Researcher: The target is an antibiotic biosynthesis monooxygenase from Phycisphaerae bacterium, and the binder is an antibody Fv, numbered sequentially along each chain.

Target: MAAGLALSTTRRWRISIRDVYNRKGDTMAYMLAVNLKVANYENWKKSFDGSAELRKANGEISYQLFRKAEDPNDLVMLSQWHDEESARRFLHSDELRAAQQESGVVQIPDCTVLQELDSGTL

Starting design: VH: EVQLQQSGPELVKPGASVKISCKASGYTFTDDEMNWVKQSHGKSLEWIGDIIPEYGITSYNQKFKARATLTVDKSSSTAYMELRSLTSEDSAVYYCVKHELKGLSLRYNGVWGTGTTVTVSS VL: DIVMTQSPASLAVSLGQRATISCRASKSLRFGRYNFLHWYQQKPGQPPKLLIYLASNLKSGVPVRFSGSGSGTDFTLNIHPVEEEDVATYYCQHHSNSTSTFGSGTKLEIK

Folding the sequences together gives this model.
Amino acid sequence: MAAGLALSTTRRWRISIRDVYNRKGDTMAYMLAVNLKVANYENWKKSFDGSAELRKANGEISYQLFRKAEDPNDLVMLSQWHDEESARRFLHSDELRAAQQESGVVQIPDCTVLQELDSGTL
Amino acid sequence: EVQLQQSGPELVKPGASVKISCKASGYTFTDDEMNWVKQSHGKSLEWIGDIIPEYGITSYNQKFKARATLTVDKSSSTAYMELRSLTSEDSAVYYCVKHELKGLSLRYNGVWGTGTTVTVSS
Amino acid sequence: DIVMTQSPASLAVSLGQRATISCRASKSLRFGRYNFLHWYQQKPGQPPKLLIYLASNLKSGVPVRFSGSGSGTDFTLNIHPVEEEDVATYYCQHHSNSTSTFGSGTKLEIK
């Protein structure tokens, strides 16, 4: 279980000090934690899957999707991107907003940039 | 009651620079994006670029990228557009245009500023 | 790079008749079920005013005699019936998170 995952309650995006110093010329991955609530998961998932090529073209590398145990329509997504600027531009795009409106996202998603400190297998 | 009040007319010489201000009121300045648009007398509209005030992230039309600089002052809710190396082709009305970034509604409605006339004369 | 071709450049229409304005994009403006094409009206001395968003949605407060249609690369703004207050220049626009392109405009006059 991702016990070290920080779920942000802030609505704002920030450039971290690490991102400023690490952005040059590599595939430095930026991890986003996204909290969103949906009216109907199946409808949302269809729209989400339908945007996969667009997200890839805009710099998304991978994602993990979870639901909260206490409310199956409360979703948490860990999304890996090539760089923060591309992720922020896509998250503010008209295309994504239109898709969210039609797929039943019921509140503005909270997004937090994360820095991985450790990972492992026990 | 969103209002975008722009600075007054500018009369400038060729080769000079101009910096136009756009003071926003009636909404939370850091919630949205600010765009800048040029309109030559009775001619088509040209997008110059945008800025996301929360992060200072900019994007520019390639035609203007070498000469234009978009900035904000979050404490005064004011956006700025500087245009350098002016020629007579730059004589135009310049608009700031607010587009909503937050919210779930389909919102492609820009709120337009009052416009700033720039006249470049020798 | 998207090129927007708007026609005609000017149009003279009798009161009560139909005005039809065309906008064509060099690439499809469609994403999913949405077409990212908007229509603006501009009267002299005023900033542009949004009429139609996402190809066919009428902005609140805009008269129903304005309508938009089309998909992909070809879009149309219709005004029927044309009224005196419709004398203006009309622009199509494609706007995305990193670019915006306007058509060259169509000046509508009453003949």

Modeller: All structures and binding effects discussed here come from a predictive model; none has been measured in a laboratory.

Researcher: Starting from that baseline, what does a design with heavy S105A in CDR-H3 plus light S96N and N97D in CDR-L3 do?

Modeller: The modelled interface deteriorates, so the baseline stays. Light Asn97 originally packs against target Ser93, while light Ser96 lies near target Asp94 and Glu95, and heavy Ser105 makes only slight contact with Arg97 and Gln101. None of the three replacements is placed with confidence. One plausible factor is that Asp97 brings negative charge towards an already acidic patch, but the mutations aren't separated.

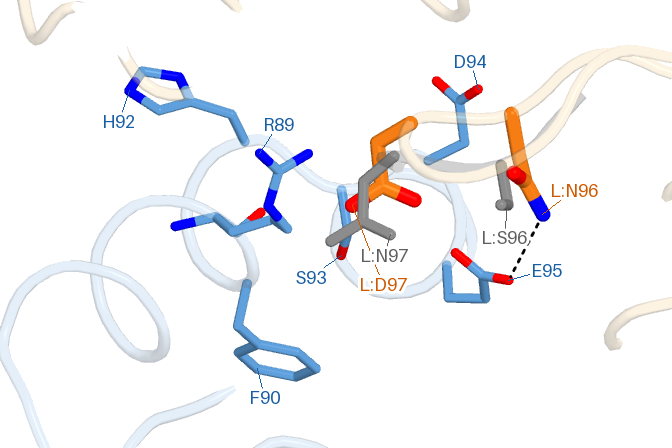
Close-up of light S96N and N97D near target Arg89, Ser93, Asp94 and Glu95, with old side chains gray, new ones orange and target residues blue. Here and below, any dashes link polar atoms that lie close in one sampled model; the text follows the consensus of the predictions, so the two can differ.

Researcher: Next, heavy L101V in CDR-H3, with light Y34F in CDR-L1 and light S98L in CDR-L3?

Modeller: The modelled interface improves, and this design becomes the baseline. Heavy Val101 keeps its predecessor's packing on target His92 and its backbone hydrogen bond to Arg97. Light Phe34 still covers Ala98 and now reaches Gln101, while light Leu98 begins to graze Ala57 and Asn58. Elsewhere, heavy Asp50 gains a salt bridge with Arg89, and heavy Ile52 packs on that same arginine. Extra greasy surface in the light chain may help, though three mutations share the result.

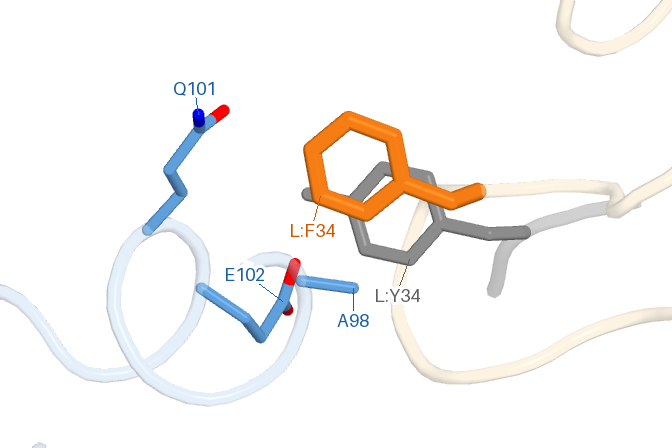
Close-up of light Y34F beside target Ala98, Gln101 and Glu102.

Researcher: What about two CDR-H2 mutations, heavy D50R and I52T?

Modeller: The modelled interface deteriorates sharply, and the baseline holds. There, heavy Asp50 forms a salt bridge with target Arg89, and heavy Ile52 packs on Arg89 and His92. Neither new side chain has a reliable position. The likely problem at position 50 is charge: an arginine there would face another arginine. Threonine is also smaller and more polar than isoleucine, so the blame can't be divided.

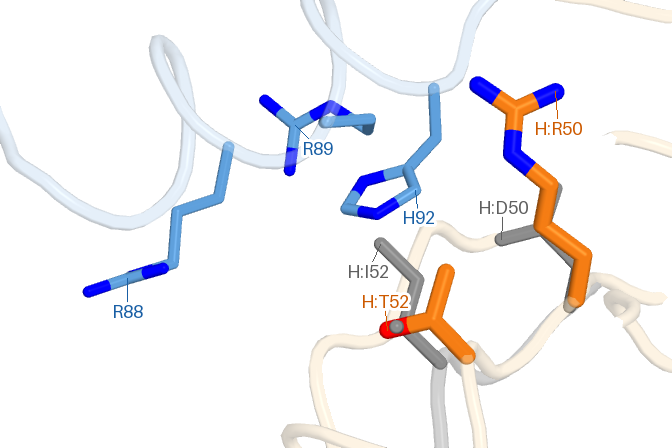
Close-up of heavy D50R and I52T near target Arg88, Arg89 and His92.

Researcher: Now heavy I57V in CDR-H2, together with light G32F in CDR-L1?

Modeller: This time the modelled interface improves, and the design is carried forward. Heavy Val57 keeps the packing on target Glu85 and Arg89 but gives up Arg88. The larger change in contacts is at light position 32: glycine only brushes Glu102, whereas phenylalanine packs across Ser47, Gly50, Ala99 and Glu102. A broad aromatic ring probably covers surface that glycine, lacking a side chain, leaves open.

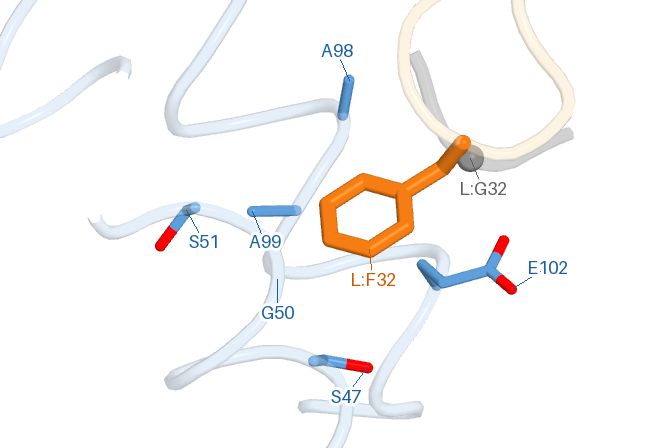
Close-up of light G32F near target Ser47, Gly50, Ser51, Ala99 and Glu102.

Researcher: Staying in CDR-H2, how do heavy Y55M and T58N fare?

Modeller: With this pair the modelled interface deteriorates, and the baseline is kept. Heavy Tyr55 had hydrogen-bonded to target Arg88 while packing on it and on His92; Met55 retains only the packing on Arg88. Heavy Asn58 does gain packing on Arg89 and a backbone hydrogen bond to it, yet the Asp50 salt bridge with that residue disappears. Methionine's inability to replace the tyrosine hydroxyl's hydrogen bond may contribute.

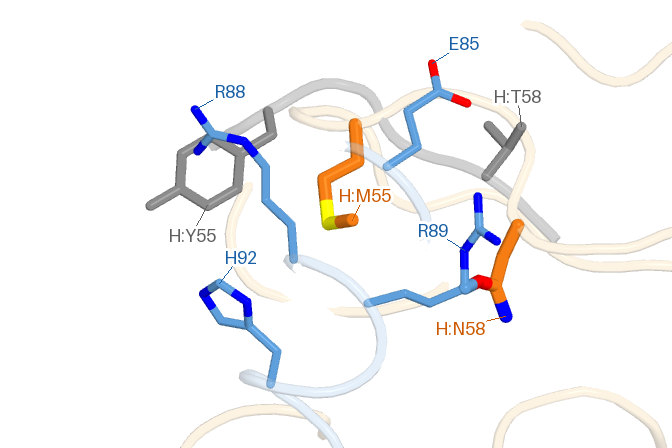
Close-up of heavy Y55M and T58N near target Glu85, Arg88, Arg89 and His92.

Researcher: Two glycines in CDR-H3 come next: heavy G103P and G110L?

Modeller: The modelled interface improves, giving a new baseline. Heavy Gly103 had only a glancing contact with target Arg97; Pro103 packs on Ile108 instead. Position 110 has no steady target contact before or after. Proline offers a nonpolar surface to an isoleucine, which is a reasonable but unproven explanation, since some contacts are also lost: heavy Tyr55 leaves His92, and heavy His99 stops packing on Asp94.

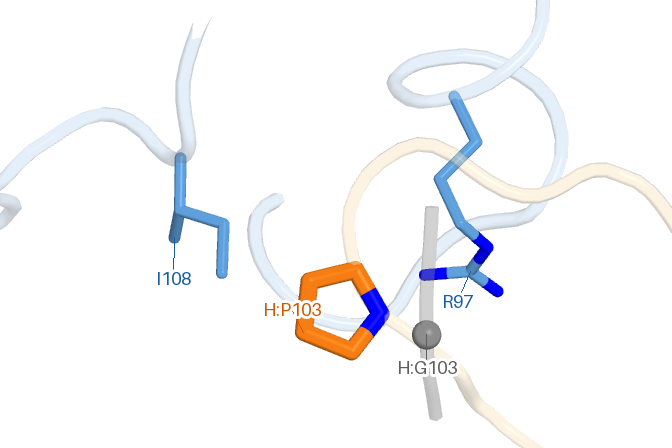
Close-up of heavy G103P beside target Arg97 and Ile108.

Researcher: And heavy L106N in CDR-H3 with light R33D in CDR-L1?

Modeller: Here the modelled interface deteriorates, leaving the baseline unchanged. Heavy Leu106 packs on target Asp94, Arg97 and Ala98, but Asn106 packs only on Gln101. In the light chain, Arg33 has a salt bridge with Glu102, and Asp33 puts a like charge near it. Repulsion there is a likely contributor, alongside the lost leucine packing.

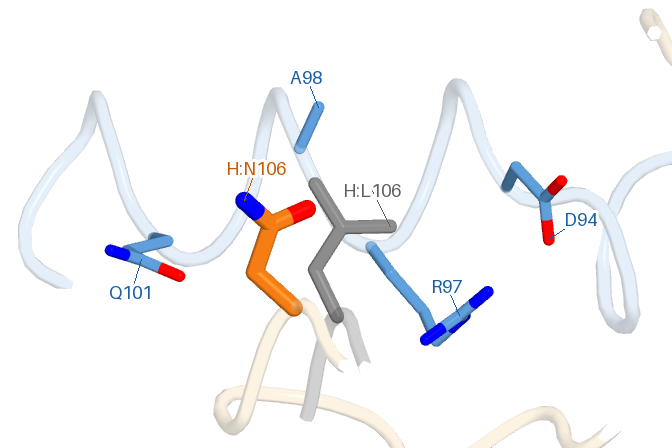
Close-up of heavy L106N near target Asp94, Arg97, Ala98 and Gln101.

Researcher: Does anything change with heavy S59I in CDR-H2 and V101W in CDR-H3?

Modeller: The modelled interface is essentially unchanged, so the baseline stays. Heavy Ile59 packs on target Arg89, just as Ser59 does. Heavy Trp101 keeps Val101's packing on His92, adds Arg97, and its side chain hydrogen-bonds to the backbone of His92. The contacts don't explain why these additions bring no net gain.

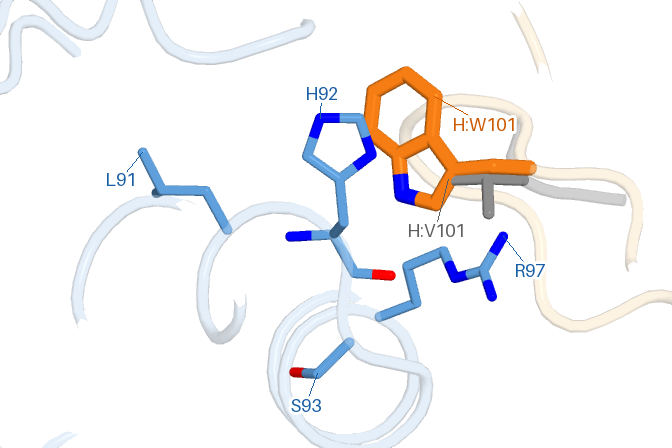
Close-up of heavy V101W near target Leu91, His92, Ser93 and Arg97.

Researcher: Consider heavy I52N in CDR-H2 and S105D in CDR-H3.

Modeller: The modelled interface deteriorates; the baseline remains. Heavy Ile52 packs on target Arg89 and His92, while Asn52 trades that packing for a hydrogen bond to His92. Heavy Asp105 makes the same faint contact with Arg97 and Gln101 as Ser105. Swapping a greasy side chain for a polar one may cost more packing than the hydrogen bond repays, though S105D could also play a part.

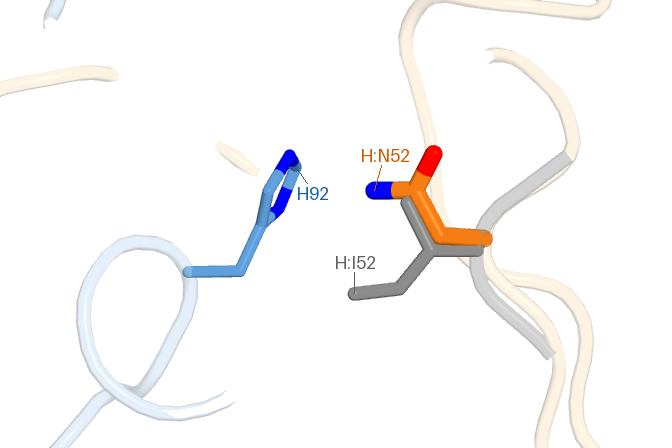
Close-up of heavy I52N near target His92, with the old binder laid onto the new pose.

Researcher: Then heavy L104Y in CDR-H3 and light L98I in CDR-L3?

Modeller: The modelled interface deteriorates, and again the baseline is retained. The contacts offer no explanation. Heavy Tyr104 keeps Leu104's packing on target Gln100, Gln107 and Ile108, adds Val105 and Pro109, and its side chain hydrogen-bonds to the backbone of Gln107 and Ile108. Light Ile98 still packs on Ala57 and Asn58. More listed contacts evidently don't guarantee a better prediction.

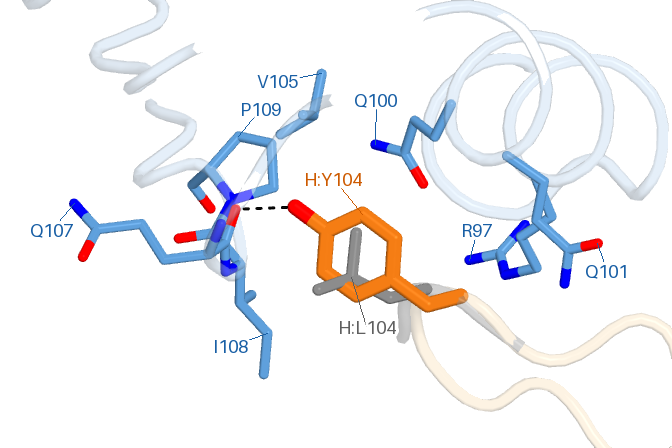
Close-up of heavy L104Y near target Gln100, Gln101, Val105, Gln107, Ile108 and Pro109.

Researcher: What if heavy Y55N in CDR-H2 is combined with light F32G in CDR-L1?

Modeller: The modelled interface deteriorates greatly, so the baseline stands. Heavy Tyr55 loses its place packing on and hydrogen-bonding to target Arg88, and Asn55 has no dependable position. Light Phe32 had packed on Ser47, Gly50, Ser51, Ala99 and Glu102; glycine has no side chain to do so. Loss of two aromatic groups is the probable cause, in unknown proportions.

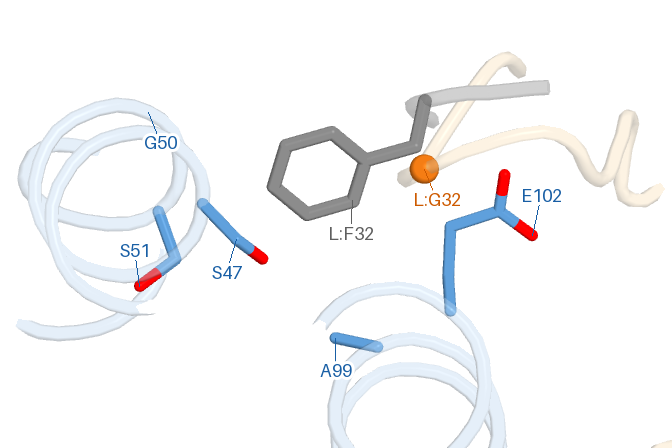
Close-up of light F32G near target Ser47, Gly50, Ser51, Ala99 and Glu102.

Researcher: Turning to the light chain alone, how about R33N in CDR-L1 and L98T in CDR-L3?

Modeller: The modelled interface deteriorates, and the baseline is kept. Light Asn33 hydrogen-bonds to target Glu102 where Arg33 makes a salt bridge. Light Leu98 packs on Ala57 and Asn58, but Thr98 has only a marginal contact with Asn58. Asparagine carries no positive charge to balance the glutamate, which may explain part of the loss.

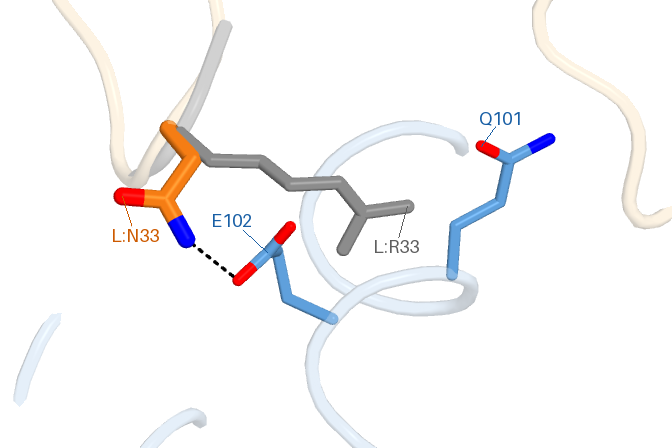
Close-up of light R33N near target Gln101 and Glu102.

Researcher: Two more in CDR-L1: light F34Y and F36V?

Modeller: The modelled interface deteriorates by a wide margin, so nothing is carried forward. Light Tyr34 still packs on target Ala98 but loses Gln101. Light Phe36 had packed on Asp94, Glu95 and Ala98, whereas Val36 has no steady target contact. Nearby, light Phe31 also loses Ser51 and Ala99. Valine is probably too small to fill phenylalanine's place, although F34Y may add to the damage.

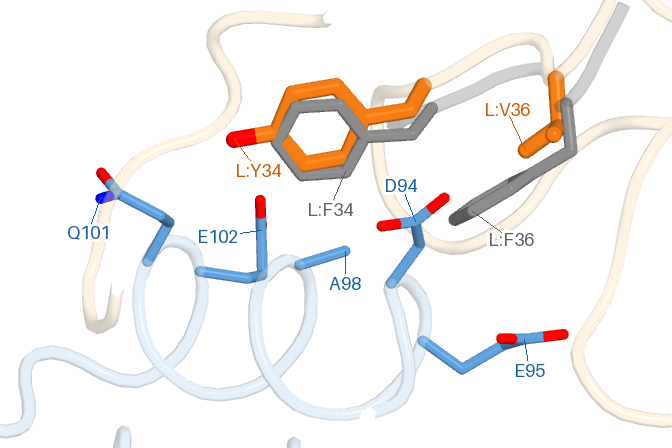
Close-up of light F34Y and F36V near target Asp94, Glu95, Ala98 and Gln101.

Researcher: And heavy H99R with Y108Q, both in CDR-H3?

Modeller: The modelled interface improves, and this design replaces the baseline. Heavy His99 hydrogen-bonds to target Asp94; Arg99 forms a salt bridge with it. Heavy Tyr108 barely meets Asp94, while Gln108 hydrogen-bonds to it. Heavy Leu106 also gains packing on Gln101, though light Leu98 loses Ala57. Positive charge opposite an aspartate is a sensible reason, but the two mutations arrive together.

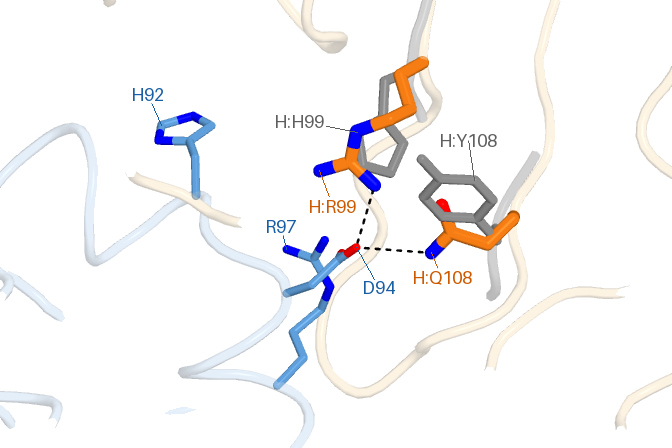
Close-up of heavy H99R and Y108Q near target His92, Asp94 and Arg97, with the old binder laid onto the new pose.

Researcher: Which design is best overall?

Modeller: That one. Its modelled interface is far better than the starting design's, though the predicted pose carries only moderate confidence.

Final design: VH: EVQLQQSGPELVKPGASVKISCKASGYTFTDDEMNWVKQSHGKSLEWIGDIIPEYGVTSYNQKFKARATLTVDKSSSTAYMELRSLTSEDSAVYYCVKREVKPLSLRQNLVWGTGTTVTVSS VL: DIVMTQSPASLAVSLGQRATISCRASKSLRFFRFNFLHWYQQKPGQPPKLLIYLASNLKSGVPVRFSGSGSGTDFTLNIHPVEEEDVATYYCQHHSNLTSTFGSGTKLEIK

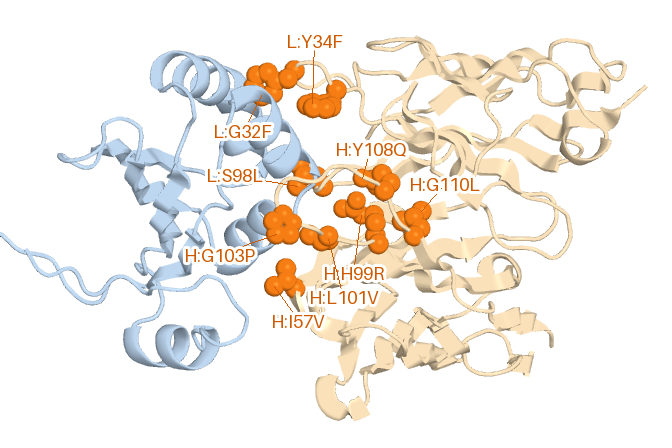
The whole final complex, with the target pale blue, the binder pale orange and side chains that differ from the start shown as orange spheres.

Researcher: So what does this target want from a binder?

Modeller: The predictions favor a light chain rich in aromatics. Phe32 has the most consistent support: its arrival accompanies an improvement and its removal a large deterioration, albeit with a partner mutation each time. Phe34 and Phe36 also look worth keeping, beside target Ala98. Between them, Arg33 suits Glu102; both the acidic and the neutral replacement appear in worse designs.

In CDR-H2, the predictions favor acidic Asp50 opposite target Arg89, greasy Ile52 over Arg89 and His92, and Tyr55 at Arg88. Position 57 seems to accept valine. In CDR-H3, they favor leucine at 104 and 106, a small nonpolar residue at 101, where tryptophan brings no gain, and Arg99 with Gln108 around Asp94. Pro103 arrives in an improved design, but alongside G110L.

What to avoid is positive charge facing Arg89, negative charge facing Glu102, and small or polar replacements where greasy side chains pack. Most of these mutations were modelled in combination, so each lesson is a lead to test singly.